The target is the CRISPR-associated protein Cas6 C-terminal domain-containing protein from the Bacteroidota/Chlorobiota group.

Target sequence: MKVQFDLDIEPRLHPFNYGELLGRAFYDRAPSYAHHDGLSLHSIGWIQGQVDVTRHGFVFSEPATWSLGVAEREPLEEFLESVDENAEILEGIAIDSVTVVEPPTGTATYFAESPILVRDDDDHLRYDAPQADEYVTTTTRSKLDALGIPEEAAQQVEVSFSEVRNPSTKVVQVGDLEFRGNLCPVEVTAPLPDLHGLVMSVGLGGLTGMGMGSIIPMSYARS

Starting binder: MTFVEMLIAKGLNDDQIEEAQDLRALFLNNAAFQVYGFSDEEREEIYSEIAAILDDFADELLARQ

In silico complex, binder last:
């Protein structure tokens, strides 16, 4: 399930790699979450809203949103219960309200809420590379397989990068390593809303639990 | 005029030029999220704001001499 949070923000300095801290906040509040052989079955968005960039990090202000995708029900319920007890997910950033994201049908355009990592061994593919769509689609189908989706249904899911809205790339530091991800809209084709729901819950590409590859339907994206 | 040419014209030394270029790279990388989804006009506005910040920083570096 994909959820979008409205945030209450007290402006404070946050590190440039704050997406990893949001990922850790999820793990700390969802103890039943289980990893599946290095595939993340959840996805962490970056904060969407007004941001000031300084030499030392980001300063956020309202209005702002943050979204979370979790394919498994129990970890999401644990996280939401934990938020009810303590809404502050980072210093000065608290959850105010929750919206459940309605999954689309057919072919739909999604906004990338965090950079999408497309790996080919040690290489990081750009959204416009000839094999980028194939690689991101293959990773998506592997995540669906890990969720127990039959291969026949998973094969009906396709992902392609869309060059609308001035796509870019961003270097993200995760631990001591650097990853180049794609800030680029995608088109997702799937026959049923439940498959769209799973795709946006697990996110696209690698390191989705560490603040990469989160997507939301364009109708939910802030402009 | 390129960013490096402007720094030379201001009178920055090689170490100061390197520091200013590192800050520019940091700002451009972290502004990538803000410019994503913007029109060309909105992107130019963000880049102009970054250019102004870097210009002020170059003057700060000179003032430390």
């Amino acid at each position: 399930m994909k959820v979008q949070f409205d945030l209450d923000i007290e402006p404070r300095l946050h590190p440039f790699n704050y997406g990893e801290l949001l990922g850790r906040a999820f793990y700390d509040r969802a103890p039943s979450y289980a990893h599946h052989d290095g595939l993340s079955l959840h996805s962490i968005g970056w904060i969407q809203g007004q941001v000031d960039v300084t030499r030392h990090g980001f300063v956020f202000s309202e209005p702002a949103t943050w979204s979370l995708g979790v394919a498994e029900r129990e970890p999401l319920e644990e996280f939401l219960e934990s938020v009810d007890e303590n809404a502050e997910i980072l210093e000065g950033i608290a959850i105010d309200s929750v919206t459940v994201v309605e999954p689309p049908t057919g072919t739909a355009t999604y906004f990338a809420e965090s950079p999408i990592l497309v790996r080919d061994d040690d290489d990081h593919l750009r959204y416009d590379a000839p094999q980028a769509d194939e690689y991101v689609t293959t990773t998506t189908r592997s995540k669906l397989d890990a969720l127990g989706i039959p291969e026949e249904a998973a094969q009906q899911v396709e992902v392609s990068f869309s060059e609308v809205r001035n796509p870019s790339t961003k270097v993200v530091q995760v631990g001591d390593l650097e990853f180049r991800g794609n800030l680029c809209p995608v088109e997702v084709t799937a026959p049923l809303p439940d498959l769209h729901g799973l795709v946006m819950s697990v996110g696209l590409g690698g390191l989705t639990g560490m603040g990469m590859g989160s997507i939301i339907p364009m109708s939910y994206a802030r402009s | 005029m390129t960013f490096v040419e402007m720094l030379i014209a201001k009178g920055l030394n090689d170490d100061q030029i390197e520091e200013a270029q590192d800050l520019r790279a940091l700002f451009l990388n972290n502004a990538a999220f803000q410019v994503y989804g913007f029109s060309d006009e909105e992107r130019e506005e963000i880049y102009s704001e970054i250019a102004a910040i870097l210009d002020d920083f170059a003057d700060e570096l000179l003032a430390r001499q």

All structures and binding outcomes here are computed predictions, not laboratory measurements.

## Round 1: Phe33Ile and Tyr36Val

Two aromatic binder residues become smaller and branched. Phe33 lies against the target's Trp46, Gln48, Glu113 and Leu183, while Tyr36 covers a patch including Phe111 and Pro185 and hydrogen-bonds to the Ala112 backbone.

Predicted binding is greatly reduced, and the starting design remains the running best. The variant cannot be placed reliably on the target. Losing the tyrosine's broad contact is a plausible cause, though neither change is tested alone.

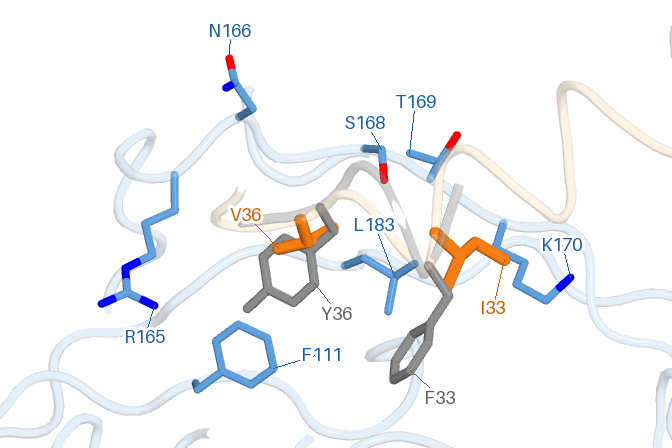
Tyr36Val and Phe33Ile overlaid on the earlier pose, with old side chains gray, new ones orange and target residues, including Phe111 and Leu183, blue. Dashes in these pictures mark polar contacts in a single prediction; some don't hold up in repeat predictions, and the text doesn't count them.

## Round 2: Phe27Leu and Glu45Arg

Phe27, in the binder's second helix, rests on the target's Val53 and Thr54. Glu45, in its third helix, has no steady partner.

The pair comes out far ahead in the prediction and is carried forward. Leu27 meets target Phe16, while Arg45 forms a salt bridge with Asp52 and a hydrogen bond to the Val51 backbone. Replacing a negative charge with a positive one beside an aspartate probably helps, but the leucine may contribute too.

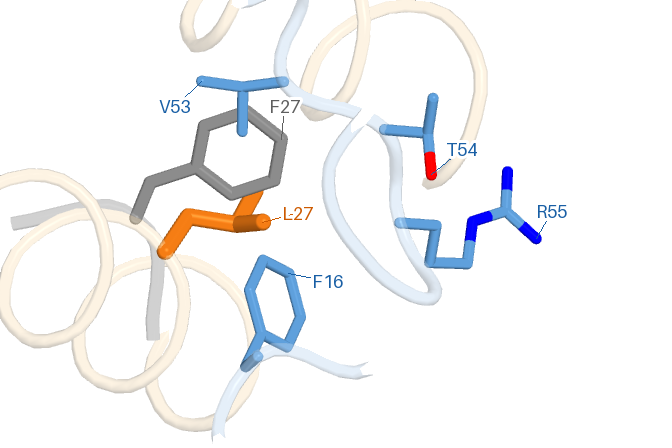
Phe27Leu beside target Phe16, Val53, Thr54 and Arg55.

## Round 3: Asn29Phe and Phe57Asp

The binder's Asn29 hydrogen-bonds to the backbone of target Val171, and its Phe57 lies against target Arg55.

This variant is a far poorer predicted binder and is dropped. No dependable pose emerges. Crowding at position 29, or loss of an aromatic face against the arginine, could be responsible.

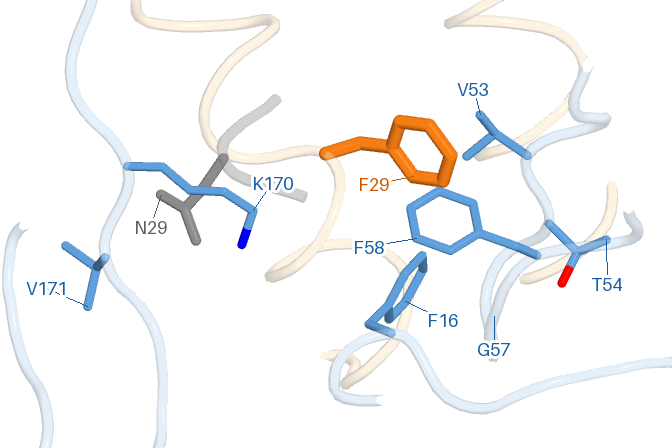
Asn29Phe overlaid on the earlier pose, near target Lys170 and Val171.

## Round 4: Gln34Asn and Tyr36Phe

Binder Gln34 touches target Val51, and Tyr36, in the binder's loop, bonds to the target backbone at Ala112.

Trimming both is expected to hurt, so neither change stays. Asn34 still reaches Val51, and Phe36 keeps the ring contacts without the hydrogen bond. Binder Ile53 also loses touch with target Val53. Either the missing hydroxyl or the shorter amide might loosen the fit.

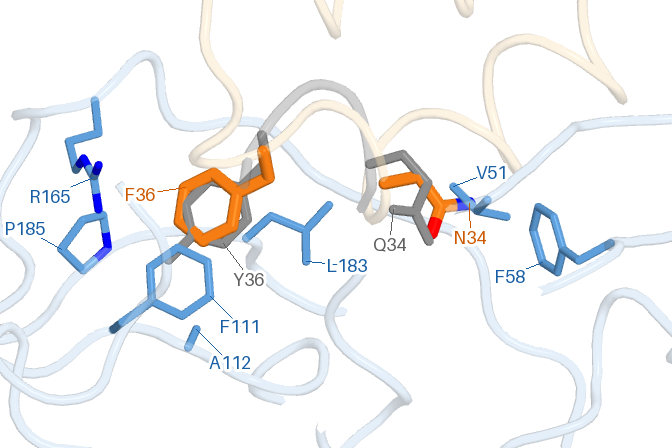
Tyr36Phe and Gln34Asn with target Val51, Phe111 and Ala112.

## Round 5: Leu23Ile

Leu23, in the binder's second helix, leans on target Arg55.

The isomer scores far below the running best in the prediction, and leucine stays. Ile23 still touches Arg55, but other contacts go, including the bond from binder Arg45 to the target backbone. Branching nearer the main chain may shift how the helix sits.

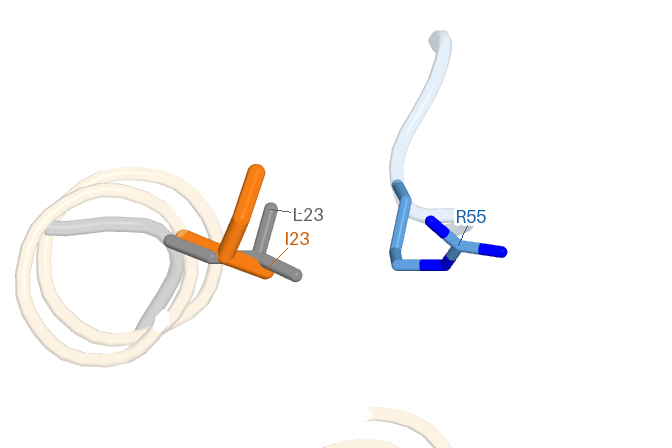
Leu23Ile beside target Arg55.

## Round 6: Asn29Met and Ala32Trp

Both binder positions face a target strand, Asn29 at Val171 and Ala32 at Lys170.

The variant falls far behind in the prediction and is set aside. Its position on the target is uncertain. There may be too little room along this strand for one or both replacements.

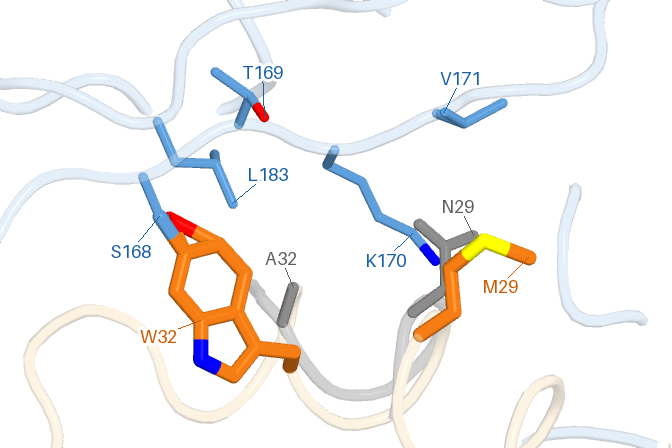
Ala32Trp and Asn29Met along target Ser168 to Val171.

## Round 7: Arg45His and Ile50Val

Binder Arg45 engages the target's Asp52 and Val51, whereas binder Ile50 only grazes Val53.

Predicted binding is reduced, and the running best stands. His45 hydrogen-bonds to Asp52 but lacks the salt bridge and backbone bond, and Val50 makes no lasting contact. The shorter, mostly neutral histidine is the likelier cause.

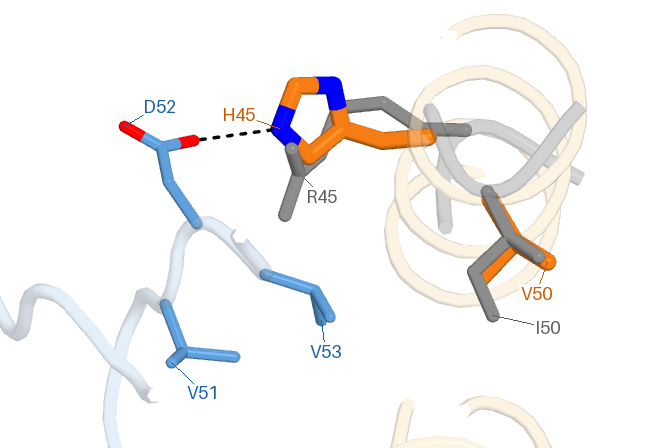
Arg45His and Ile50Val with target Val51, Asp52 and Val53.

## Round 8: Gln34Tyr

Gln34, near the end of the binder's second helix, contacts only Val51 on the target.

Tyrosine makes a better predicted binder and joins the running best. It lies against the target's Val51, Phe58 and Phe60 and hydrogen-bonds to Tyr18 and the Ile47 backbone. A hydrophobic patch with polar partners close by seems well suited to a ring tipped with a hydroxyl.

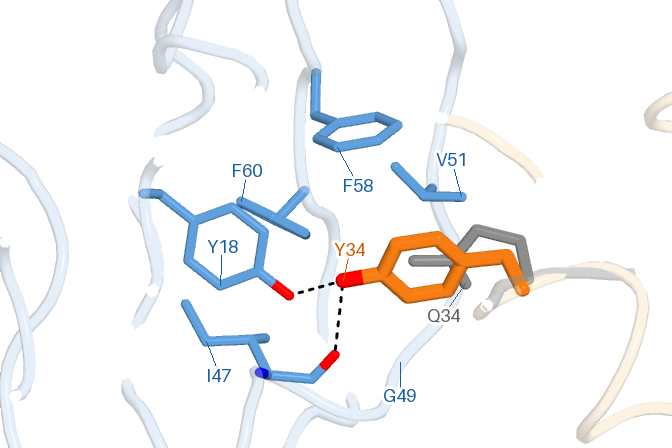
Gln34Tyr among target Tyr18, Ile47, Val51, Phe58 and Phe60.

## Round 9: Leu27Trp

Binder Leu27 now only brushes the target's Phe16 and Val53 to Arg55.

Predicted binding is essentially unchanged, so leucine remains. Trp27 settles against Phe16 and Arg55, but binder Leu23 loses its own contact with that arginine. Gains and losses may cancel.

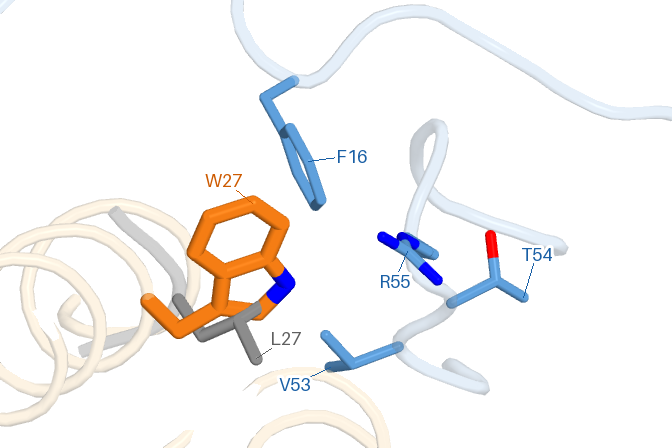
Leu27Trp near target Phe16 and Arg55.

## Round 10: Phe33Gln

The binder's Phe33 spans target Trp46, Gln48, Phe111, Glu113 and Leu183.

Glutamine comes out about level in the prediction and is not adopted. Of those partners it keeps only Trp46, suggesting that the ring contributes less than its broad contact implies.

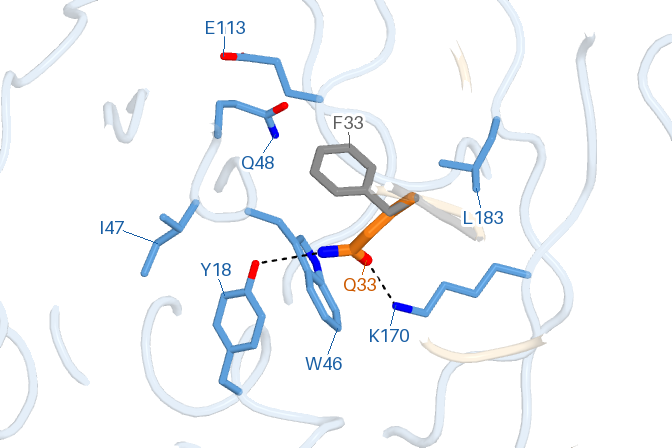
Phe33Gln with target Trp46, Gln48, Glu113 and Leu183.

## Round 11: Leu26His and Glu49Gln

Binder Leu26 scarcely reaches target Phe16. Binder Glu49 hydrogen-bonds to the target's Val53 backbone but sits beside the similarly charged Asp52.

Together the changes are expected to help, and both are kept. His26 rests against Phe16, while Gln49 retains the backbone bond and adds a hydrogen bond to Asp52. Relief of charge repulsion is a likely reason, although the histidine's share cannot be separated.

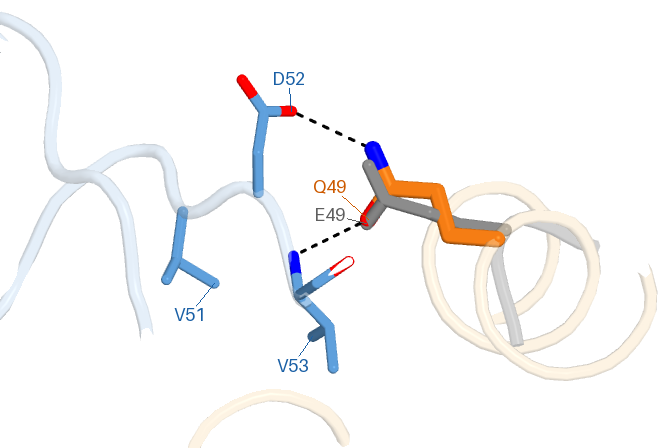
Glu49Gln beside target Val51, Asp52 and Val53.

## Round 12: Tyr36Phe and Phe38Tyr

In the binder's loop, Tyr36 bonds to target Ala112, and Phe38 skims target Arg222.

The variant scores about even with the running best and is not retained. Phe36 again keeps its packing without the hydrogen bond, while Tyr38 bonds to the backbone of target Gly49. Either the new bond compensates or the hydroxyl at 36 matters little.

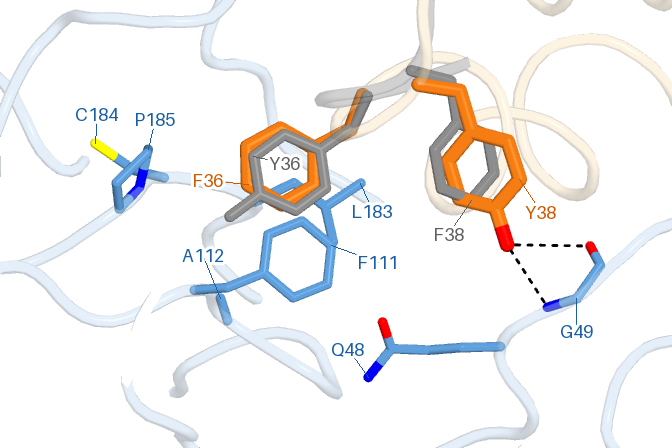
Tyr36Phe and Phe38Tyr with target Gly49, Phe111 and Ala112.

## Round 13: Arg43Lys

Arg43, in the binder's third helix, makes glancing contact with target Asn166.

Predicted binding hardly moves, and arginine stays. Lys43 finds no steady partner, as would fit a peripheral position.

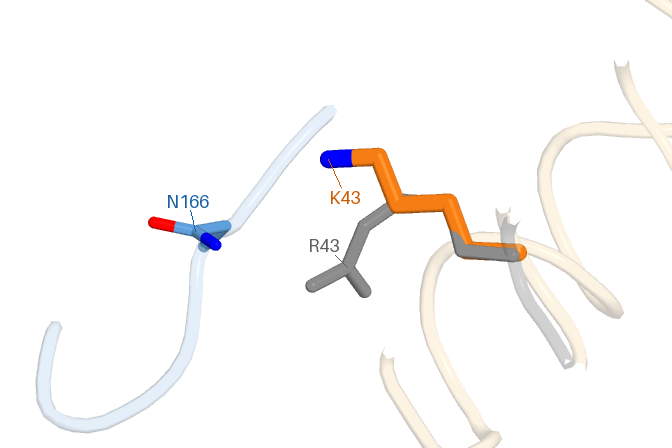
Arg43Lys near target Asn166.

## Round 14: Asn29Tyr

Binder Asn29 still touches target Val171 and bonds to its backbone.

Tyrosine comes out behind in the prediction and is discarded. Both contacts persist, but binder Ala32 parts from target Lys170. Bulk may push the helix off this strand, which would also fit the phenylalanine and methionine variants.

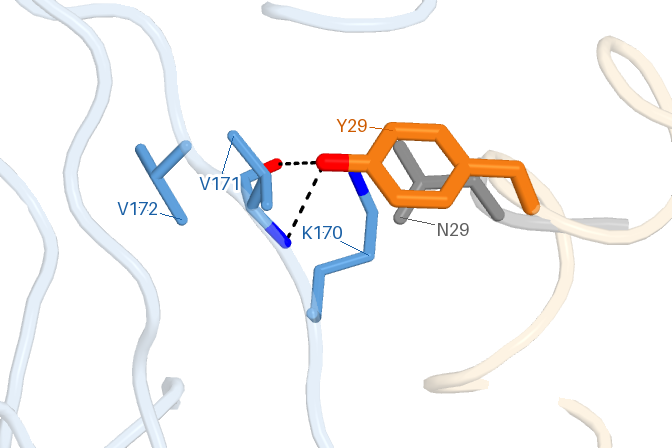
Asn29Tyr beside target Lys170, Val171 and Val172.

## Round 15: Leu27Met and Ala32Lys

Binder Leu27 lies against target Phe16 and Arg55, and binder Ala32 against Lys170.

The prediction shows little difference, so the running best holds. Both replacements keep those contacts. Lys32 adds a bond to the backbone of target Thr169 but approaches the positive Arg180, perhaps offsetting the gain.

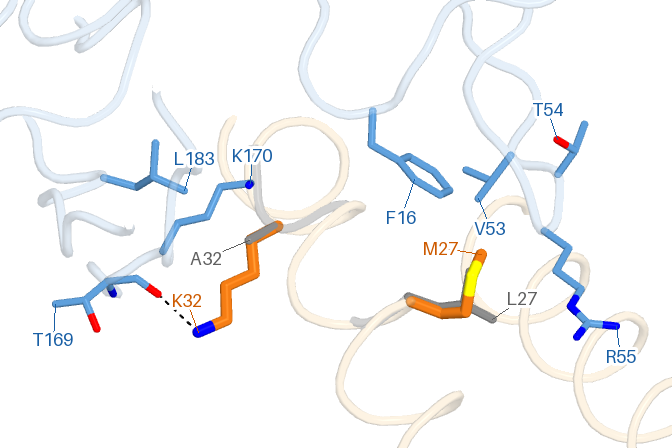
Leu27Met and Ala32Lys with target Phe16, Arg55, Thr169 and Lys170.

## Round 16: Phe33Ile and Ile46Leu

Binder Phe33 covers the patch around target Trp46, while binder Ile46 lightly touches Val51 and Val53.

Predicted binding is about the same, and neither change is kept. Ile33 meets the target's Trp46, Pro115 and Lys170, and Leu46 rests on Val53. This tolerance points to Tyr36Val as the trouble in round 1, though the surrounding sequence now differs.

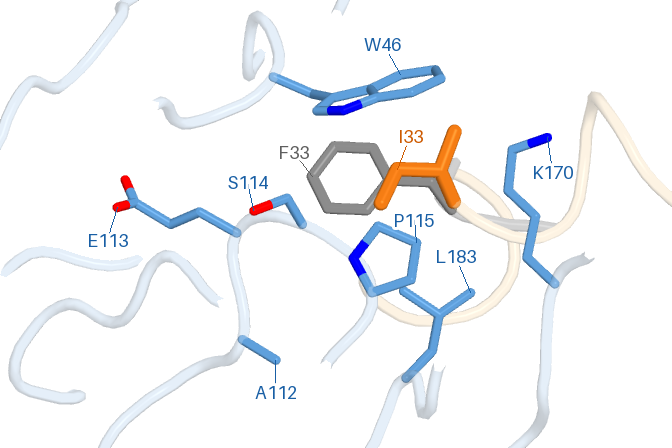
Phe33Ile with target Trp46, Pro115 and Lys170.

## What the target wants

The best design overall carries Leu26His, Phe27Leu, Gln34Tyr, Glu45Arg and Glu49Gln. It is a far better predicted binder than the start, with a confidently modelled interface.

Final binder: MTFVEMLIAKGLNDDQIEEAQDLRAHLLNNAAFYVYGFSDEERERIYSQIAAILDDFADELLARQ

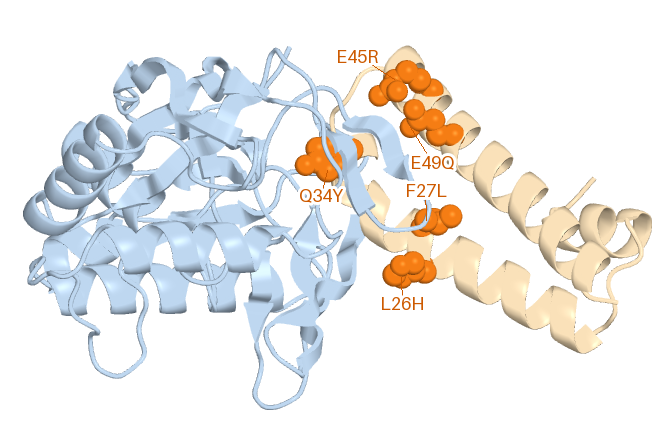
The whole final complex, with the target pale blue, the binder pale orange and side chains differing from the start as orange spheres.

The predictions favor tyrosine at binder position 34, where it combines packing on the target's Phe58 and Phe60 with hydrogen bonds. Opposite target Asp52, they favor arginine at 45 and glutamine at 49 over acidic residues, though each is tested alongside another change. They also favor an aromatic ring at 36, leucine at 23 against target Arg55, and a compact asparagine at 29 against target Val171.

Binder positions 27, 33 and 43 appear more forgiving. The changes to avoid are larger side chains at 29 and isoleucine at 23 and, on the weaker evidence of paired changes, valine at 36, tryptophan at 32, histidine at 45 and aspartate at 57.